The target is a YdbC family protein from Phascolarctobacterium.

Target sequence: MRIEFQLERRIGALSENPSGYTKELNVVVWDGKYTKYDLRTWNPNGKPGKGITLTKEELKKLHKLIGEEICQMGGRNNE

Starting nanobody (VHH), numbered sequentially along the chain: EVQLQASGGGLVQAGGSLRLSCAASGRISIIFAMAWFRQAPGKEREFVTAILWRTEKTSYTDSVKGRFTISRDNAKNTVYLEMNSLKPEDTAVYYCATTNKFVDISSIKASDFTYWGQGTQVTVSS

Predicted structure:
């Protein structure tokens, strides 16, 4: 039995370098059954690179942590 | 769950131009790539061109490079195929197709594509 990894919903790209590699956040489906958030690099021809999947709860925690870090970035500039 | 409607085919003299359209509806959020394939009488269906939905990276079969251009209208969920310098060898039924599978655009196969339009006839007379 093969595990299938397919796009369920596009969310957005964080970046694209001049060579065409992207970093993207998407919703993917594994084996037609397991929906996850997916933060991953992609090569210029569409092949998936290294990445990590997140549950909904992990995404919520990531959002909180990112918000806190960005706030600290602003304070750090005023040192 | 994606519906595709191809249009724009017709009869044209060699050296002429046509523009094909493929409009997508339904669950368009699952579209990873769209492609055009063609099938001439008595021949197997062959890859013509493809576009990745997000980056708009394109790929073309060698026989159409420099003459055909695939593009996407992000407002209308529509893909276009501009065909210039048409040759009698381009005569075929043209099919648009889409997939939610993660395909390598440099190595496109018809089996990678799940949703297919009905096709539109392009005839190029000498």
């Amino acid at each position: 039995m093969r595990i299938e990894f397919q796009l369920e919903r596009r969310i957005g790209a964080l970046s694209e370098n001049p060579s065409g590699y992207t970093k993207e956040l998407n919703v993917v489906v594994w084996d037609g059954k397991y929906t996850k958030y997916d933060l991953r690099t992609w090569n210029p021809n569409g092949k998936p690179g290294k990445g990590i999947t997140l549950t909904k709860e992990e995404l919520k925690k990531l959002h909180k942590l990112i918000g806190e870090e960005i706030c600290q970035m602003g304070g750090r500039n005023n040192e | 769950e994606v519906q595709l409607q191809a249009s724009g085919g017709g009869l044209v003299q060699a050296g002429g131009s046509l523009r094909l359209s493929c409009a997508a509806s339904g669950r368009i959020s699952i579209i990873f790539a769209m492609a055009w394939f063609r099938q001439a009488p008595g021949k197997e269906r062959e890859f013509v061109t493809a576009i990745l939905w997000r980056t708009e990276k394109t790929s073309y079969t060698d026989s159409v490079k420099g003459r055909f251009t695939i593009s996407r209208d992000n407002a209308k969920n529509t893909v276009y195929l501009e065909m210039n310098s048409l040759k009698p060898e381009d005569t075929a039924v043209y099919y648009c197709a889409t997939t939610n599978k993660f395909v390598d655009i440099s190595s496109i196969k018809a089996s990678d594509f799940t949703y297919w339009g009905q096709g539109t006839q392009v005839t190029v007379s000498s």

All structures and binding effects described here are computed predictions, not measurements.

What does I105->L do in the binder's CDR3? I105 rests against target N45, and their backbones share a hydrogen bond. The mutation is predicted to diminish binding, so the starting design remains the current lead. The mutant cannot be placed reliably on the target; perhaps isoleucine's branch near the backbone helps shape the loop.

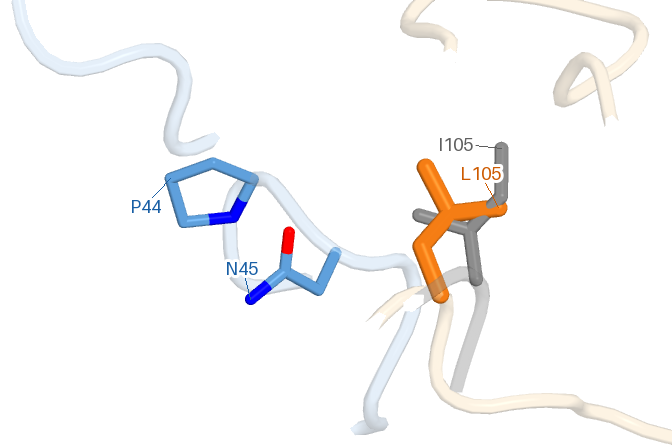
I105->L near target P44 and N45, with the old side chain gray, the new one orange and target residues blue. Each close-up shows one of several predicted models, with close polar atoms joined by dashes; the discussion ignores those that don't recur across predictions.

How does F32->V fare in CDR1? The phenylalanine ring touches target L7, W42 and G46. The result is a predicted gain, and this mutant becomes the current lead. V32 keeps only L7, while binder L52 leaves target G46, and binder W53 and R72 leave target R10. The smaller residue may let the binder settle differently, easing repulsion between those arginines.

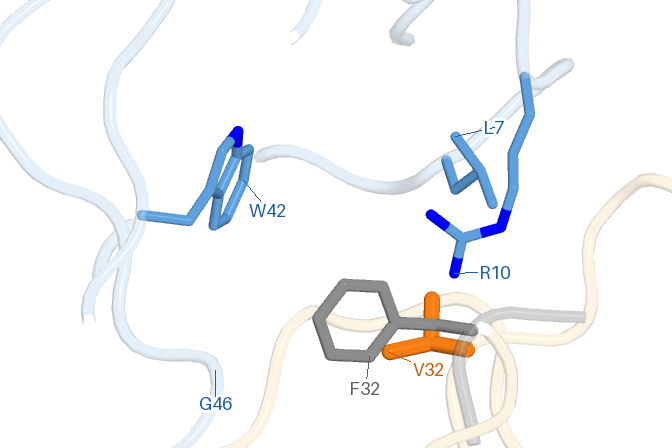
F32->V with target L7, R10, W42 and G46.

What follows from K101->I and F102->Y in CDR3? K101 lies against target Q6, and F102 against target F5, Q6, L7, V28 and W42. The predicted effect is negative, and neither is kept. I101 still meets Q6, while Y102 gains a backbone hydrogen bond with F5 but leaves V28. Binder N100 also loses its hydrogen bond to Q6. The added hydroxyl may suit this greasy patch poorly, though either mutation could be responsible.

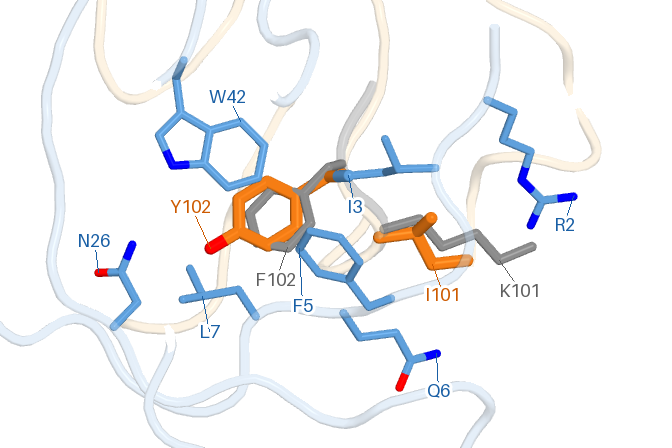
F102->Y and K101->I with target F5, Q6, L7 and W42.

What about I30->S with I105->E? I30 in CDR1 contacts target E8, and I105 holds target N45. Together they bring a large predicted loss and are dropped. No dependable bound structure emerges. Both replace a branched hydrocarbon with a polar group, which may weaken packing.

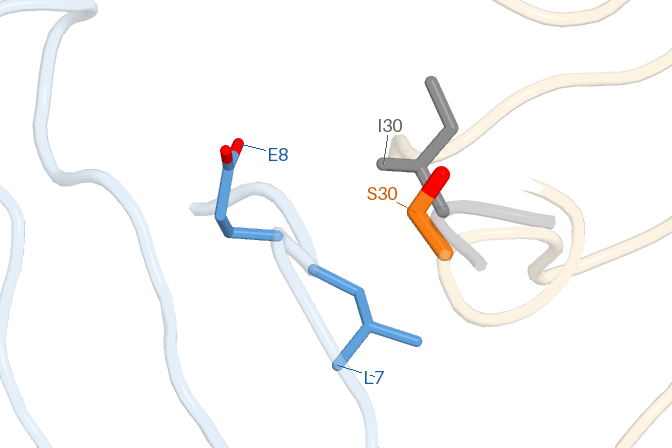
I30->S beside target L7 and E8.

How does the binder respond to S29->D, E56->D, F102->W and D112->S? S29 grazes target L7 through R10, E56 and D112 make no lasting contact, and F102 occupies the patch around target F5 and W42. The set is predicted to boost binding, and all four enter the current lead. W102 lies against target R2, W42, K47 and P48, with hydrogen bonds to R2 and the backbone of target I3. D29 and S112 only brush the target, and D56 has no regular partner. Tryptophan's broad ring and NH donor offer a plausible explanation, but this mutant does not isolate them.

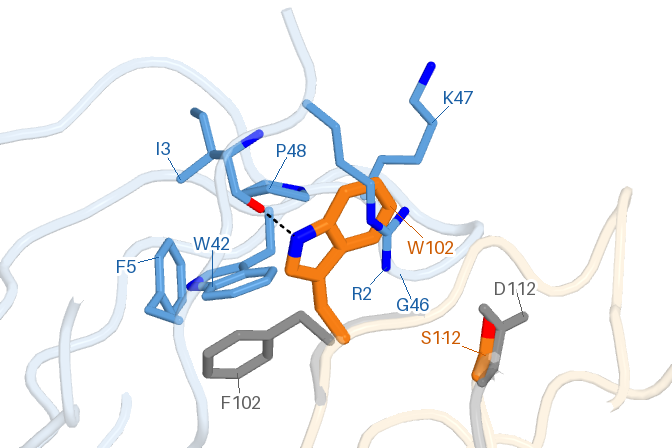
F102->W and D112->S with target R2, I3, F5, W42, K47 and P48.

What happens with I30->F alone? The isoleucine sits against target E8. A predicted loss follows, so I30 stays. F30 touches target L7 as well as E8, and the contacts do not explain the decline.

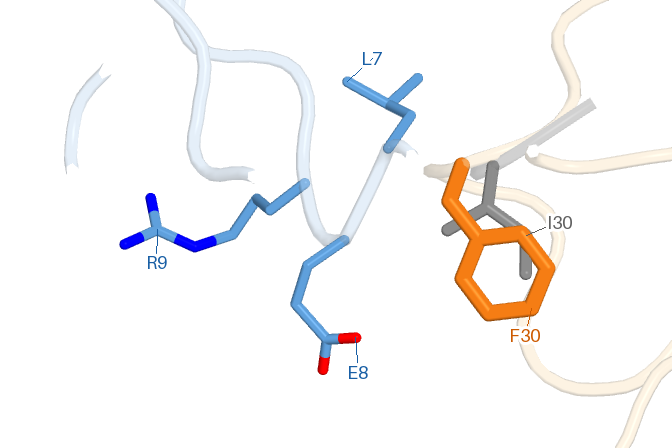
I30->F alongside target L7, E8 and R9.

Where do L52->A and D104->W take the design? L52 in CDR2 contacts target N45 and G46, and D104 leans on target K47. The predicted effect is strongly negative, and both are discarded. The mutant's placement is uncertain. Alanine may leave a gap, while tryptophan adds bulk and removes a negative charge beside a lysine.

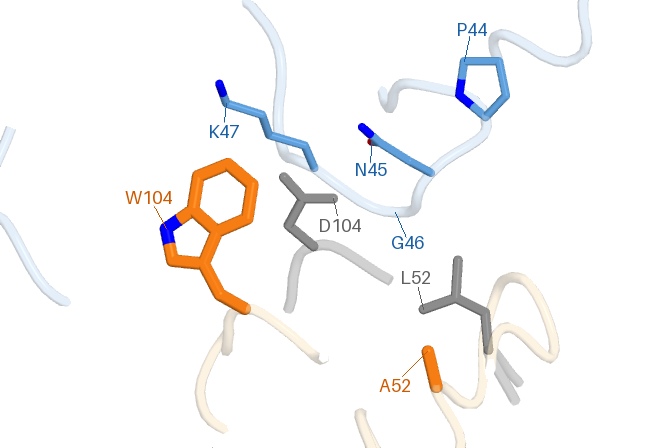
D104->W and L52->A by target P44, N45, G46 and K47.

What is the effect of T114->N? This CDR3 threonine has no consistent target partner. Predicted binding is essentially unchanged, and the current lead keeps T114. N114 only skims target Q6, suggesting a peripheral position.

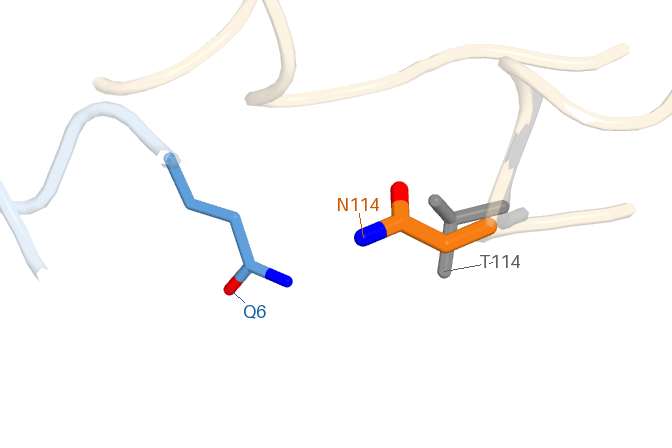
T114->N near target Q6.

What comes of combining D29->A, I31->V, K57->S and N100->M? D29 brushes target L7, E8 and R10, and I31 has a backbone hydrogen bond with R10. K57 hydrogen-bonds to target N45, while N100 touches target Q6 and bonds to the L7 backbone. The combination is predicted to diminish binding sharply and is set aside. Without a trustworthy complex, lost side-chain hydrogen bonds at binder positions 57 and 100 are only a possible cause.

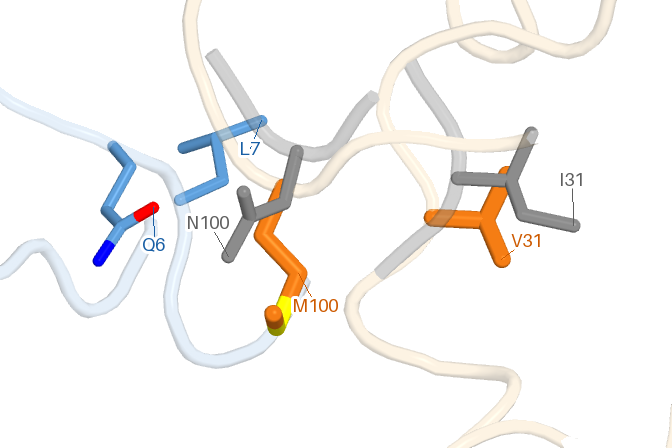
N100->M and I31->V with target Q6 and L7.

How do T55->A and V103->A play out? T55 in CDR2 lightly touches target P44, and V103 in CDR3 grazes target N45, G46 and K47. The predicted loss is large, so neither carries forward. The mutant has no convincing placement. Such faint contacts do not account for this, although these branched residues might support their loops.

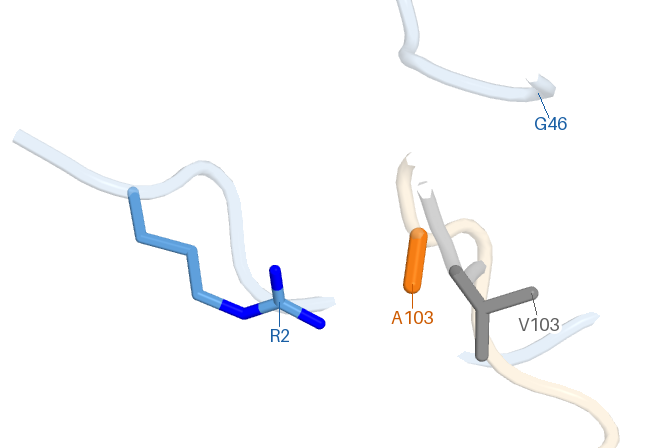
V103->A near target R2 and G46, with the mutant laid onto the earlier design's pose.

What do S106->T and I108->V do in CDR3? S106 just reaches target N45, and I108 has no lasting target contact. Their predicted effect is positive, and both join the current lead. T106 now nestles against N45, while V108 still lacks a partner. Binder K57 gains packing with target P44, and binder N100 with target L7. Threonine's extra methyl may tighten the fit, though V108 could contribute indirectly.

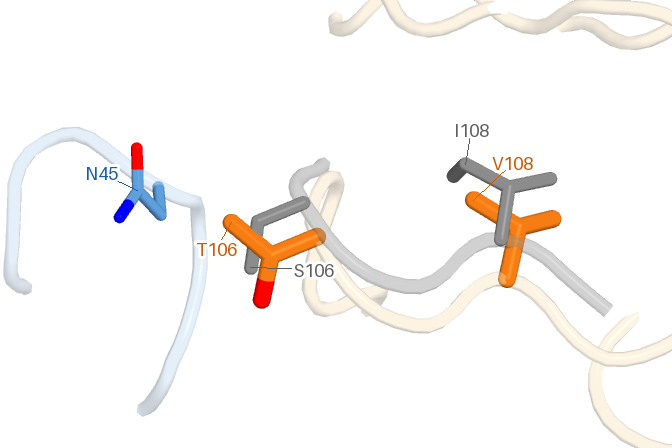
S106->T and I108->V with target N45.

What if I31->S, N100->D, W102->Y and D104->S come together? I31 and N100 hydrogen-bond to target R10 and L7 respectively, W102 spans target R2, F5, W42, K47 and P48, and D104 meets K47. A large predicted loss leaves the current lead in place. The new contacts cannot be assigned reliably. A smaller ring at 102 could cost packing, and aspartate at 100 lacks asparagine's side-chain donor.

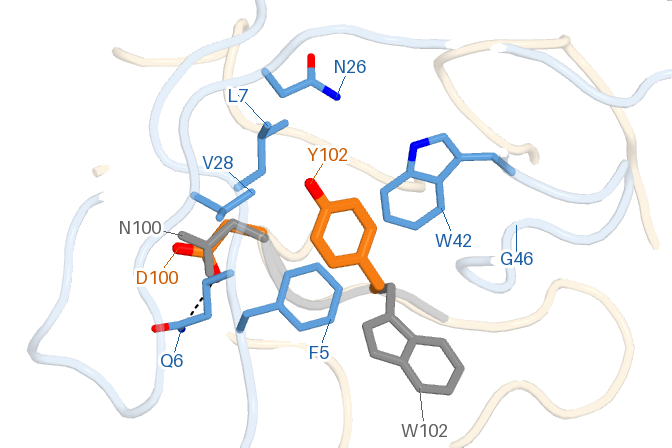
W102->Y and N100->D with target F5, Q6, L7 and W42.

And what does W102->Y do by itself? Besides its packing, the tryptophan has hydrogen bonds with target R2 and I3. The mutation is predicted to diminish binding greatly, so W102 stays. Y102 keeps target F5, W42, K47 and P48 and adds G46, but loses R2 and I3. Binder K57 also slips off target P44. An aromatic ring alone seems insufficient: tryptophan's reach and ring NH probably matter.

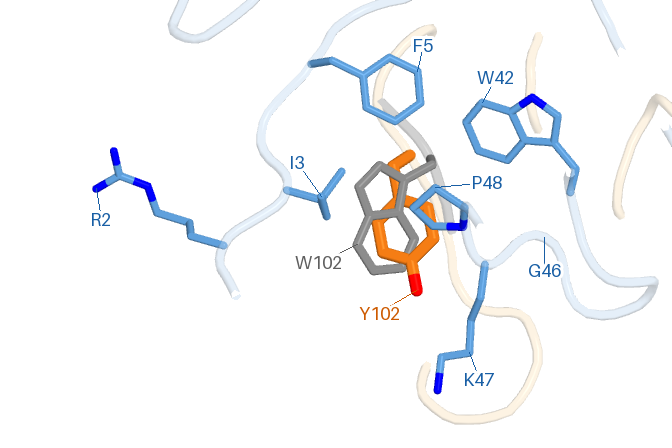
W102->Y among target R2, I3, F5, W42, K47 and P48.

How does T55->F fare alongside I105->T? T55 grazes target P44, while I105 meets target N45 through packing and a backbone hydrogen bond. The predicted effect is strongly negative, and the pair is dropped. No reliable bound arrangement is found. Phenylalanine may crowd the target loop, or threonine, though branched like isoleucine, may be too small and polar.

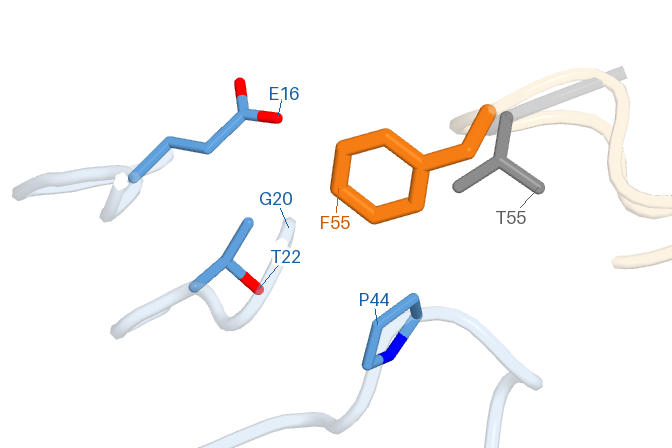
T55->F with target E16, G20, T22 and P44.

What results from I31->L, N100->D, I105->L and T114->D? The first three residues share backbone hydrogen bonds with target R10, L7 and N45 respectively, while T114 has no regular contact. This mutant shows a large predicted loss and is not kept. Its position on the target is unresolved. I105->L was unfavorable alone in the starting design and may contribute here, but the others cannot be cleared.

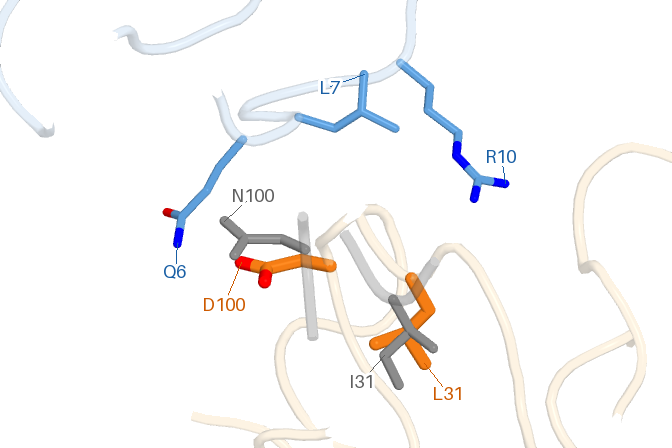
N100->D and I31->L near target Q6, L7 and R10.

What does R54->L change in CDR2? The arginine forms a salt bridge with target E24, rests on target T22 and hydrogen-bonds to the backbone of target N43. The mutation is predicted to diminish binding substantially, and R54 is retained. L54 touches target A13 and E24 but cannot make either polar interaction. Binder D29 also loses its bond to target R10, and binder K57 its hold on target P44 and N45. Arginine's length and charge probably help anchor the wider interface.

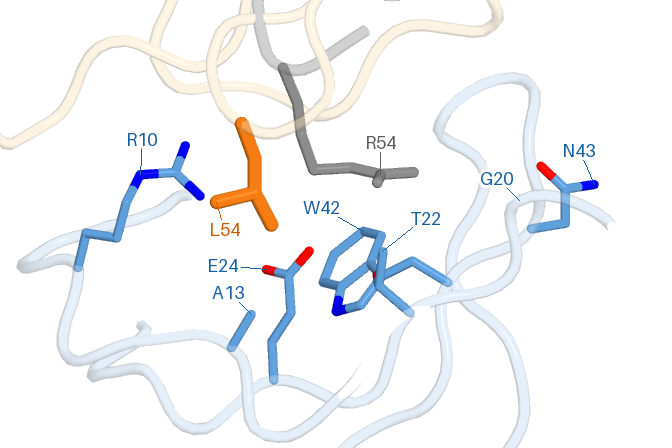
R54->L with target A13, T22, E24 and N43.

The best design overall carries S29->D, F32->V, E56->D, F102->W, S106->T, I108->V and D112->S. It shows a large predicted gain over the start, with moderate confidence in the modelled interface.

Final sequence: EVQLQASGGGLVQAGGSLRLSCAASGRIDIIVAMAWFRQAPGKEREFVTAILWRTDKTSYTDSVKGRFTISRDNAKNTVYLEMNSLKPEDTAVYYCATTNKWVDITSVKASSFTYWGQGTQVTVSS

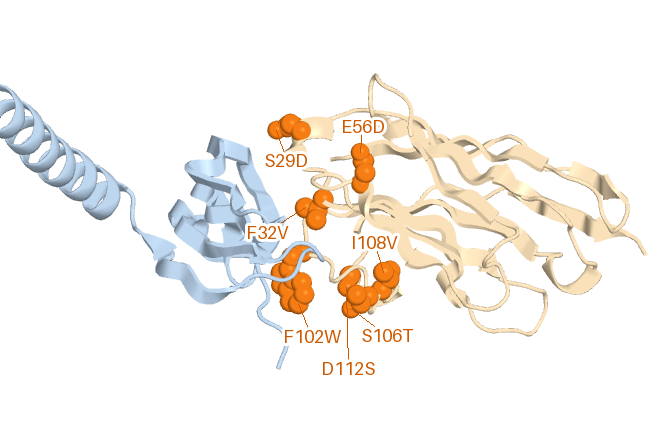
The final complex, with the target pale blue, the binder pale orange and side chains that differ from the start as orange spheres.

The predictions most clearly favor tryptophan at binder position 102, reaching target R2, I3, F5 and W42, and arginine at 54, paired with target E24. In CDR1 they prefer compact valine at 32, against target L7, and isoleucine at 30, against target E8, over phenylalanine at either site. Isoleucine at 105 suits target N45 better than leucine does.

Other preferences rest on grouped mutations and are less certain. They favor keeping binder I31 and N100, which hydrogen-bond to target R10 and L7, and surrounding the target's P44 to K47 loop with the binder's hydrophobic L52, hydrogen-bonding K57, acidic D104 and branched T106. The predictions argue against tyrosine at 102, trading the charge at 54 for leucine, and trimming binder T55 and V103 together, however light their contacts appear.